# Nanobody design review: a bacterial NIPSNAP domain protein

The target is a bacterial NIPSNAP domain-containing protein, and the sequence used here may be a single domain of it. The nanobody's site spans helices and neighboring strands, mixing hydrophobic side chains with polar and charged ones.

Target sequence: MYVIREVLNCKPGKVRQMVEKFRSISTVLKEMGQEPLRVLTDVTGEPYWTIVAEARVEKIDDFFAMEQNLMTNETLRKTMADYHDLVDRGRREIYRLES

Starting nanobody: QVQLQESGGGLVQAGGSLRLSCAASGSTSRIEFMGWYRQAPGKQRELLASISRSGYTIYADSVKDRFTISRDNAKNTVYLQINSLKPEDTAVYYCNSAESLYFFGYKEYWGQGTQVTVSS

Predicted complex (target, then binder):
Amino acid sequence: MYVIREVLNCKPGKVRQMVEKFRSISTVLKEMGQEPLRVLTDVTGEPYWTIVAEARVEKIDDFFAMEQNLMTNETLRKTMADYHDLVDRGRREIYRLES
Amino acid sequence: QVQLQESGGGLVQAGGSLRLSCAASGSTSRIEFMGWYRQAPGKQRELLASISRSGYTIYADSVKDRFTISRDNAKNTVYLQINSLKPEDTAVYYCNSAESLYFFGYKEYWGQGTQVTVSS
Repeated sequence: MYVIREVLNCKPGKVRQMVEKFRSISTVLKEMGQEPLRVLTDVTGEPYWTIVAEARVEKIDDFFAMEQNLMTNETLRKTMADYHDLVDRGRREIYRLES
Repeated sequence: QVQLQESGGGLVQAGGSLRLSCAASGSTSRIEFMGWYRQAPGKQRELLASISRSGYTIYADSVKDRFTISRDNAKNTVYLQINSLKPEDTAVYYCNSAESLYFFGYKEYWGQGTQVTVSS
């Protein structure tokens, strides 16, 4: 079991919009019979305006298949259209779940 | 930016086959997904097939027995083999590519389309 974590540094004041976008993704995941994303925002440690989104998958290839299926979803294509205007940078972290 | 150019469309008799090609040019190194859509007059555009850089494929149920998507990453080219063609397959066929940006974020590019006409 793996956790795929995206850590995104949003532009000042844009974190709320990103939270709503990840909630929309989670709604589509539930419709597909999958777990919603875990969505976190910074309290301390990371810079201000940080959002974290996590997905759990059994195999890493399952994440890429899920991503490809979501990219063909028309509702998400509209929702995500301005995504790059809200984010300055990001990183992907992959962890093995040990418990 | 990315430019997409389709080719291989045309007129074909029912039961025939065509191989569509789509070449990507420009800033192609970040293209993760390439795919094919079609749109008949007065209808909504529909997904036919999508293929990832690693070769993972998705097909619409309506075509999965007759259509095959493939990709040559060295040439930045995606292909759609369309077999056992029916008059109902008559449409403009569009190539699509997607650059994965961040978690479910993407930037899409579309070709101009190529006409496929299937006569009885």

All structures and binding outcomes described here come from computation, not measurement.

At the start, binder Y102, F103 and F104 in CDR3 lie against target residues including L8, I25, L37, F63, L70 and Y83. CDR1 and CDR2 meet the target's helical stretch around Q68, while binder R45 and E108 form salt bridges with target E74 and R77. Each design is made from, and compared with, the best one so far, called the parent.

## Design 1: S50G/S100L/L101F

S50G/S100L/L101F is predicted to impair binding, and the parent stays. In the parent, binder S50 and S100 hydrogen bond to target Q68 and E67, and binder L101 rests on target H84. The variant has no reliable pose. Losing both serine hydroxyls is a plausible cost, but the three mutations cannot be separated.

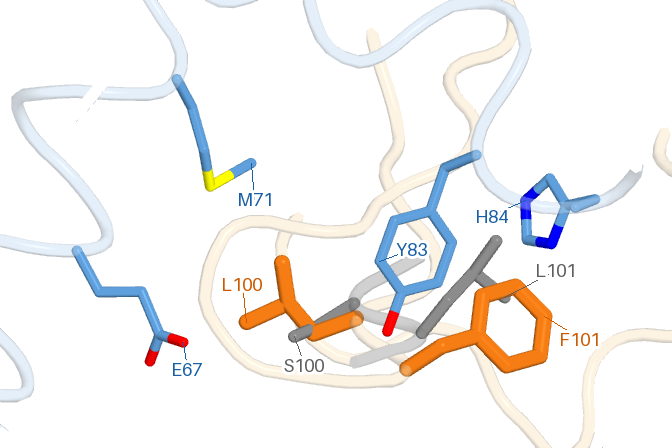
L101F and S100L with target E67, M71, Y83 and H84, with old side chains in gray, new ones in orange and target residues in blue. In every panel, a dashed line is a polar contact in that particular model; the discussion ignores those that don't recur across predictions.

## Design 2: F33L/F104Y

F33L/F104Y leaves predicted affinity about the same and is not adopted. Binder L33 touches target Q68 and M71, as the phenylalanine does. Binder Y104 keeps target I25, L37 and L70 but loses M66 and E67. Both positions seem to allow some variation in this setting.

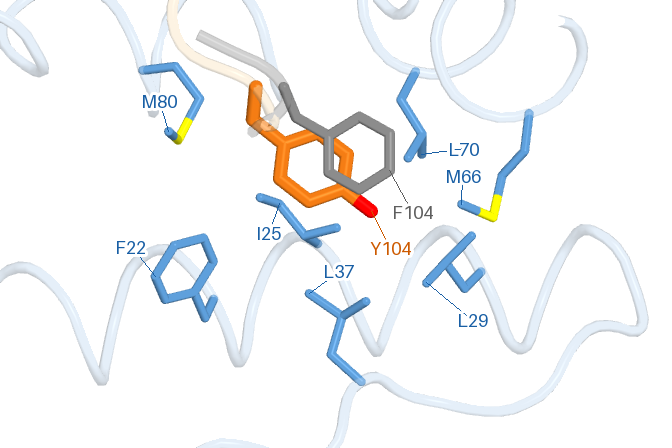
F104Y among target F22, I25, L37, M66 and L70.

## Design 3: F33Y

F33Y is expected to enhance affinity and becomes the parent. The ring still lies against target Q68 and M71, and the tyrosine adds hydrogen bonds to target E67 and the backbone of F64, along with packing against E67. Binder Y106 also gains contact with target E67. The added hydroxyl probably helps by reaching polar partners without sacrificing the existing packing.

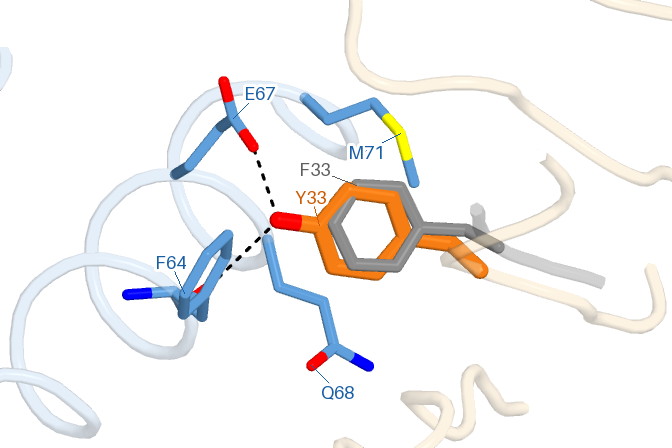
F33Y beside target F64, E67, Q68 and M71.

## Design 4: I58Y/F104M/Y106F

The predicted effect of I58Y/F104M/Y106F is positive, and all three mutations carry forward. Binder position 58 moves from target Q68 and N69 to T72. Binder M104 keeps target I25 and L70 and reaches L76 and M80 in place of L37 and M66. Binder F106 stays on target E67 and M71 but loses a hydrogen bond to the E67 backbone. Flexible methionine may fit this hydrophobic patch better than a rigid ring, though its share is not isolated.

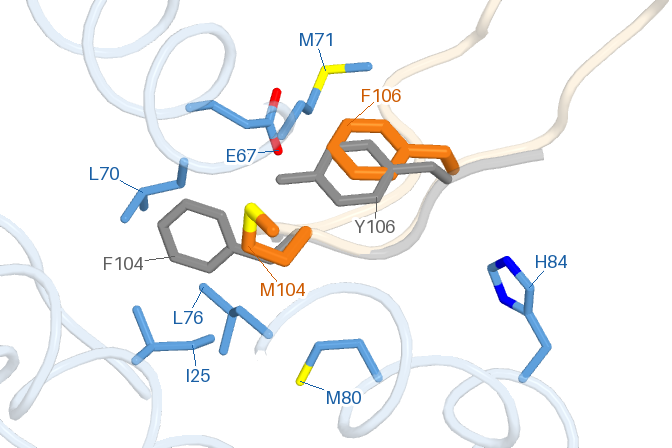
F104M and Y106F with target I25, E67, L70, M71, L76 and M80.

## Design 5: G105K

G105K is predicted to diminish binding sharply, so the parent stands. Binder G105 only grazes target E67, Y83 and H84, and the lysine variant cannot be placed with confidence. This parent's loop may need glycine's flexibility or small size, but the contacts do not establish a cause.

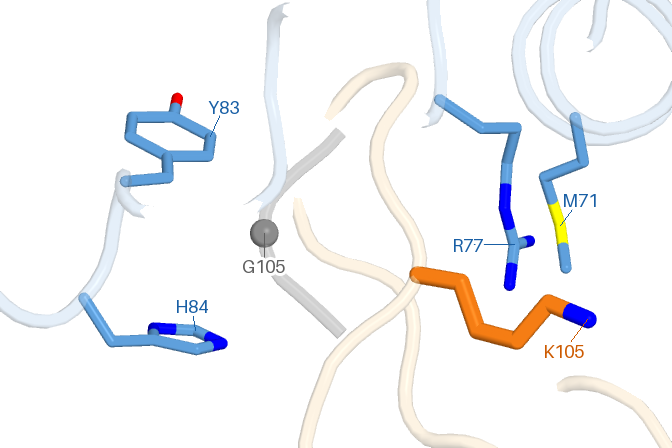
G105K laid onto the parent's pose, near target M71, R77, Y83 and H84.

## Design 6: S100E/Y102L

S100E/Y102L is computed to be strongly unfavorable and is dropped. Binder S100 hydrogen bonds to both E67 and R92 of the target. Glutamate forms a salt bridge with that arginine but brings a negative charge close to target E67. Binder L102 retains target L8, Y83 and V87 while losing the tyrosine's packing and hydrogen bond with H84. Charge repulsion and the missing ring could each contribute.

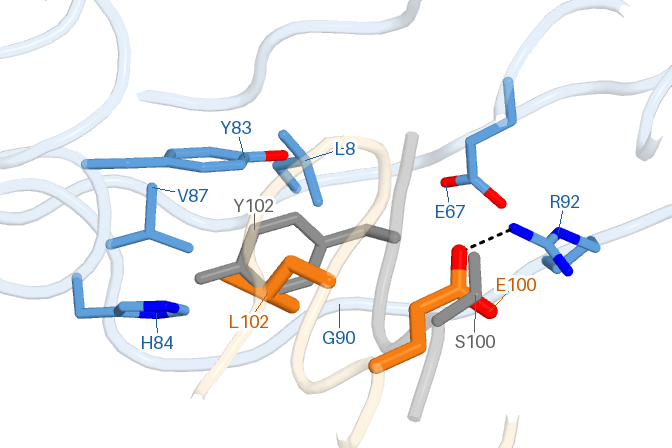
Y102L and S100E with target L8, E67, Y83, H84, V87 and R92.

## Design 7: Y102N/F106Y/E108F

Y102N/F106Y/E108F is expected to reduce affinity greatly, and the parent is retained. No dependable pose emerges. The mutations remove the binder ring that covers target L8, Y83, H84 and V87, as well as the charge that pairs with target R77. Small, polar asparagine seems a poor substitute on that largely hydrophobic surface, although the other changes may matter too.

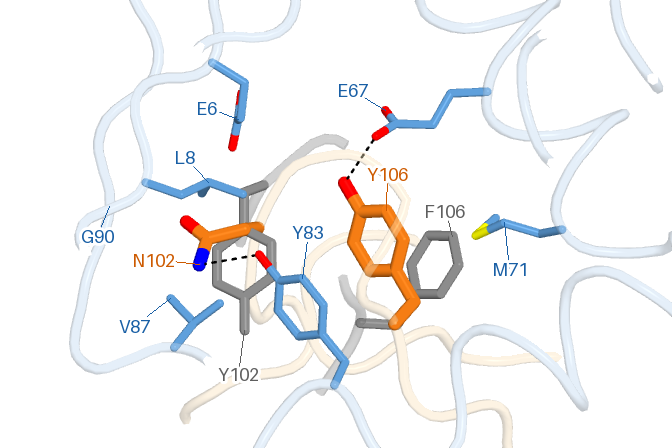
Y102N and F106Y with target L8, E67, M71, Y83 and V87.

## Design 8: Y33L

Y33L has a large negative predicted effect and is not kept. Leucine touches only target Q68, giving up the hydrogen bonds to F64 and E67 and the contact with M71. Binder S50 also loses its hydrogen bonds to target Q68. Since leucine appears tolerable in place of phenylalanine in design 2, the loss here probably reflects the polar network that tyrosine supports.

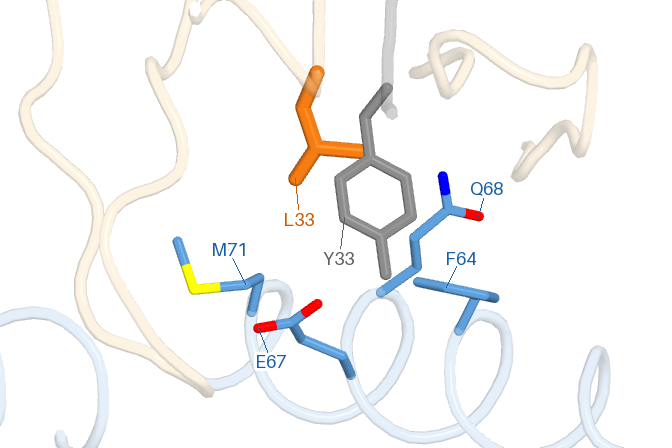
Y33L beside target F64, E67, Q68 and M71.

## Design 9: S100F

S100F is predicted to impair binding severely, so serine stays. Phenylalanine lies against target E67 and M71, but its side chain cannot replace the hydrogen bonds to E67 and R92. Binder F106 also loses contact with target E67. Added hydrophobic bulk appears to be a poor trade for a hydroxyl between two charged residues.

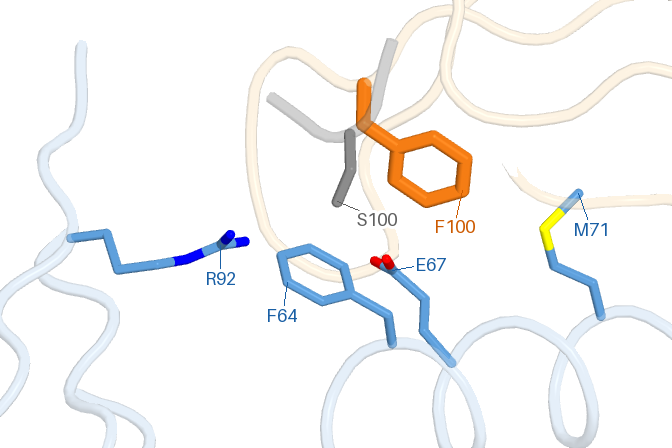
S100F with target F64, E67, M71 and R92.

## Design 10: S50D/L101E

A steep reduction in affinity is expected for S50D/L101E, leaving the parent unchanged. Binder D50 still hydrogen bonds to target Q68 but loses the backbone hydrogen bond. Binder E101, like the leucine, hardly reaches target H84. Next door, binder S100 loses its bonds to target E67 and R92. The added negative charges may disturb the polar network around that glutamate.

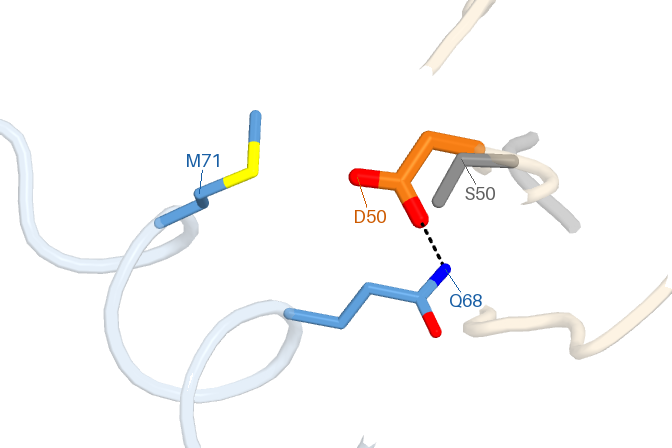
S50D next to target Q68 and M71.

## Design 11: Y58I/E108W

Y58I/E108W is predicted to boost binding and gives a new parent. The restored binder I58 returns from target T72 to Q68 and N69. Binder W108 exchanges the salt bridge with target R77 for packing against M71, and binder F103 gains target F22. The salt bridge therefore looks dispensable, and the reversion suggests that binder Y58 is not essential to the gain in design 4. Either mutation could supply the benefit.

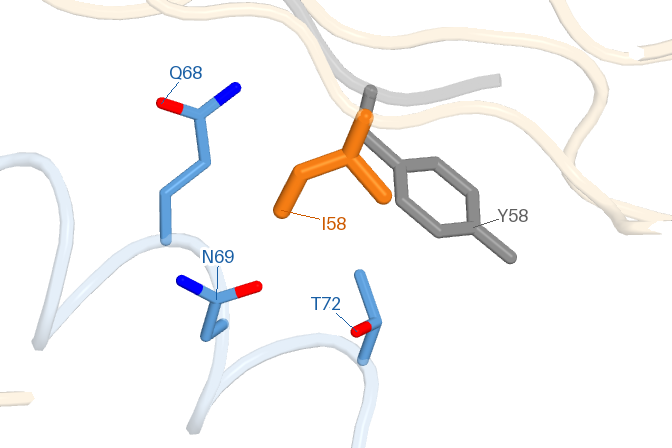
Y58I with target Q68, N69 and T72.

## Design 12: Y56F/Y102S

Y56F/Y102S is computed to be highly unfavorable and is set aside. Binder F56 gains contact with target D61 and F64 but lacks the hydrogen bond to N69. Binder S102 still touches target L8 and hydrogen bonds to Y83, yet loses H84 and V87. The backbone bond from binder F103 to target E6 also disappears, as in design 6, suggesting that binder Y102 helps position its neighbor.

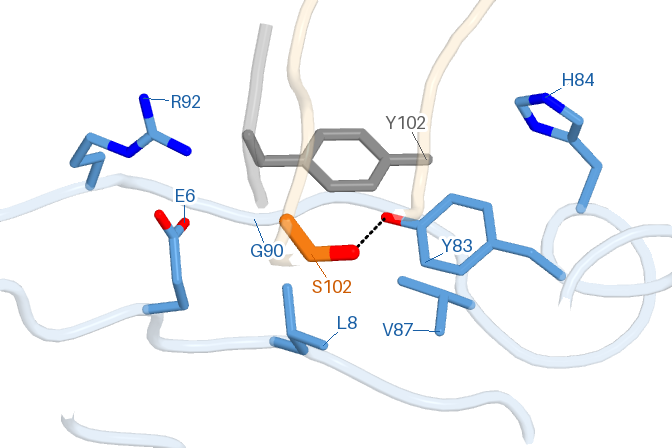
Y102S with target E6, L8, Y83, H84 and V87.

## Design 13: M104G

For M104G, the predicted effect is strongly negative, and methionine is retained. In the parent it packs against target L70 and Y83 and makes a backbone hydrogen bond with E67. Glycine merely skims target I25, L70 and M80. Removing the side chain probably leaves hydrophobic space unfilled and may loosen the loop.

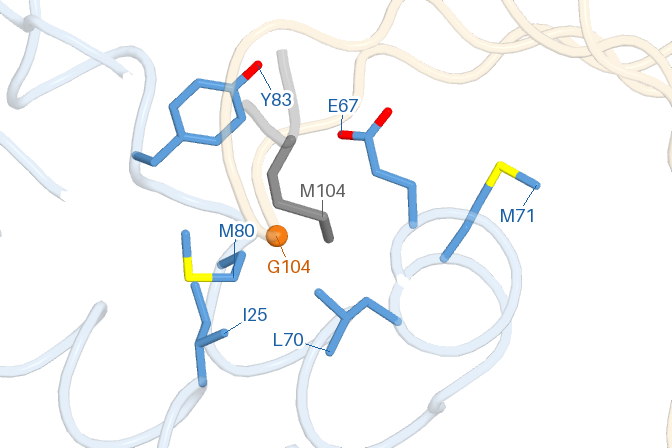
M104G among target I25, E67, L70, M80 and Y83.

## Design 14: G105K

On the current parent, G105K is predicted to improve binding, and it carries forward. Lysine packs against target H84, which glycine scarcely contacts. Binder S100 gains a backbone hydrogen bond with target R92, and binder Y102 leaves target Y83 and picks up R89 and R91.

The same mutation is strongly disfavored in design 5, and the two parents differ only by Y58I/E108W. Those changes may let CDR3 settle in a way that accommodates lysine, though the contacts do not show how.

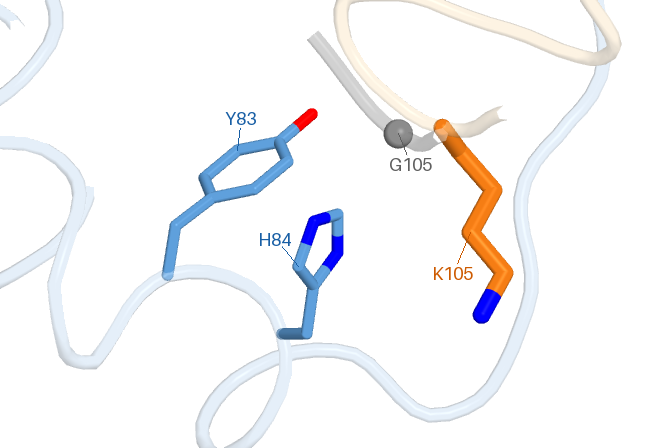
G105K beside target Y83 and H84.

## Design 15: E32V/L101D/M104V

E32V/L101D/M104V is expected to reduce affinity drastically and is discarded. In the parent, binder E32 rests on target F64, binder L101 brushes target R92, and binder M104 contacts target M71 and Y83. The variant's pose is too uncertain to read. Short, branched valine may lack methionine's reach, but any of the three mutations could be responsible.

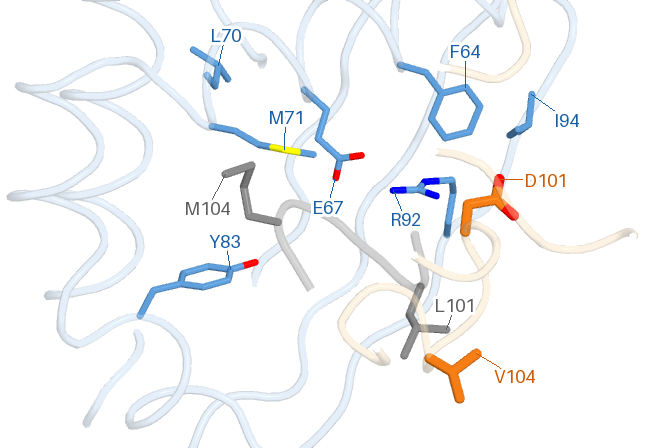
M104V and L101D laid onto the parent's pose, with target F64, E67, L70, M71, Y83 and R92.

## Design 16: S52G/F106M

S52G/F106M is computed to be favorable and becomes the parent. Binder position 52 remains at the fringe of target Q68, and binder M106 keeps the phenylalanine's partners, target E67 and M71. Binder F103 trades target M80 for F63. A subtle repacking is possible, but such similar contacts do not explain the gain.

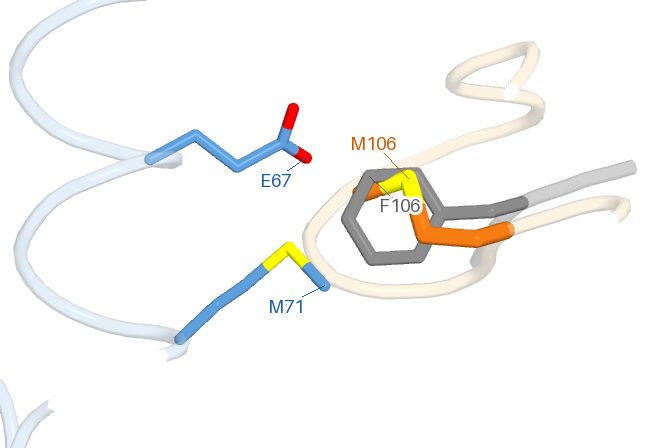
F106M with target E67 and M71.

## Design 17: S100T

S100T is predicted to diminish binding greatly, so the parent stays. Threonine touches target R92 but makes none of serine's hydrogen bonds to E67 or R92. Binder M104 also loses its backbone bond with target H84. The extra methyl group probably keeps the hydroxyl or the loop from taking the required orientation.

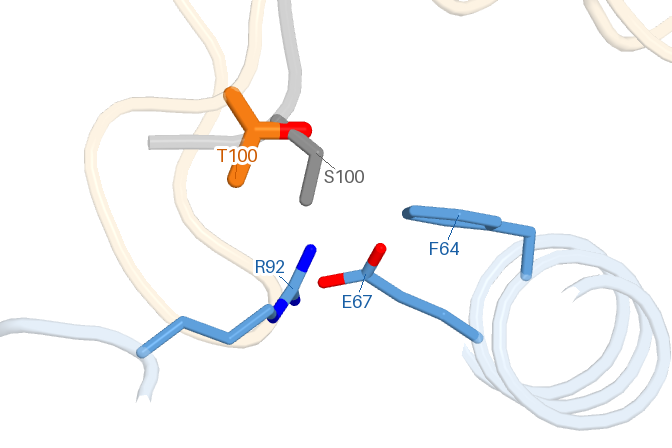
S100T with target F64, E67 and R92.

## Design 18: G52Y/M104W

The predicted effect of G52Y/M104W is severely negative, and neither mutation is kept. In the parent, binder G52 is barely in reach of target Q68, while binder M104 fits against target L70, M71 and M80 and makes backbone bonds with E67 and H84. The variant yields no trustworthy pose. Crowding by either large ring is a reasonable but unconfirmed explanation.

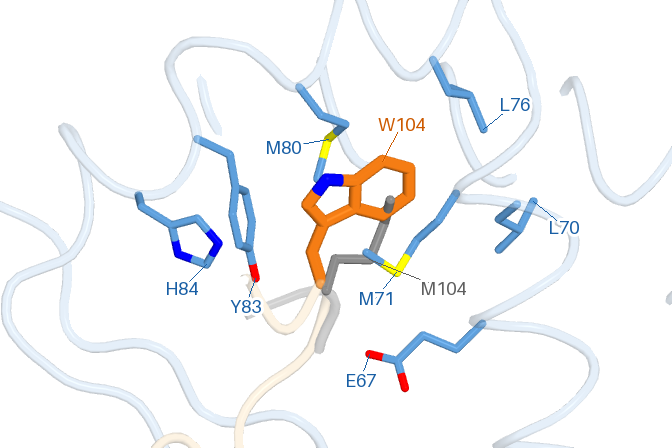
M104W among target L70, M71, L76, M80 and Y83.

## The resulting nanobody: F33Y/S52G/F104M/G105K/Y106M/E108W

Design 16 is the best overall. It is predicted to bind far better than the starting nanobody, and its interface is modelled with confidence.

Final sequence: QVQLQESGGGLVQAGGSLRLSCAASGSTSRIEYMGWYRQAPGKQRELLASIGRSGYTIYADSVKDRFTISRDNAKNTVYLQINSLKPEDTAVYYCNSAESLYFMKMKWYWGQGTQVTVSS

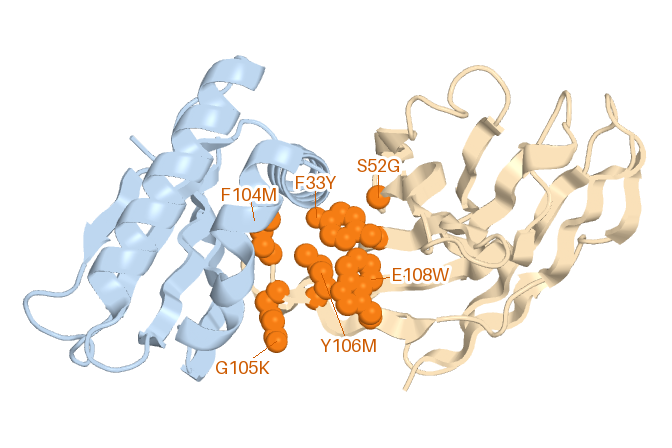
The whole final complex, with the target in pale blue, the binder in pale orange and side chains that differ from the start as orange spheres.

## What this target wants from a binder

The predictions favor precise hydrogen bonding around target E67. Binder position 33 does best with tyrosine, which reaches target E67 and the F64 backbone. Binder position 100 does best with serine, bridging target E67 and R92, and even threonine is strongly disfavored. Binder S50, Y56 and I58 extend the interface over target Q68 and N69.

They also favor a largely hydrophobic CDR3. Binder Y102 covers target L8 and V87, and every design replacing it fares much worse, though always alongside other mutations. Binder F103, never mutated, contacts target F22, I25, F63 and L70 and makes backbone bonds with E6 and Y83. Binder position 104 suits a substantial hydrophobic side chain such as methionine, with phenylalanine and tyrosine tolerated early on. Binder M106 and W108 gather around target M71, although neither is tested alone.

The predictions argue against bulk at binder position 100, loss of the tyrosine at 33 and glycine at 104. With less certainty, because these come in combinations, they disfavor acidic residues at 50, 100 and 101 and valine or tryptophan at 104. Lysine at 105 is favored only once Y58I/E108W is present, so a mutation rejected on one parent can deserve another look on the next.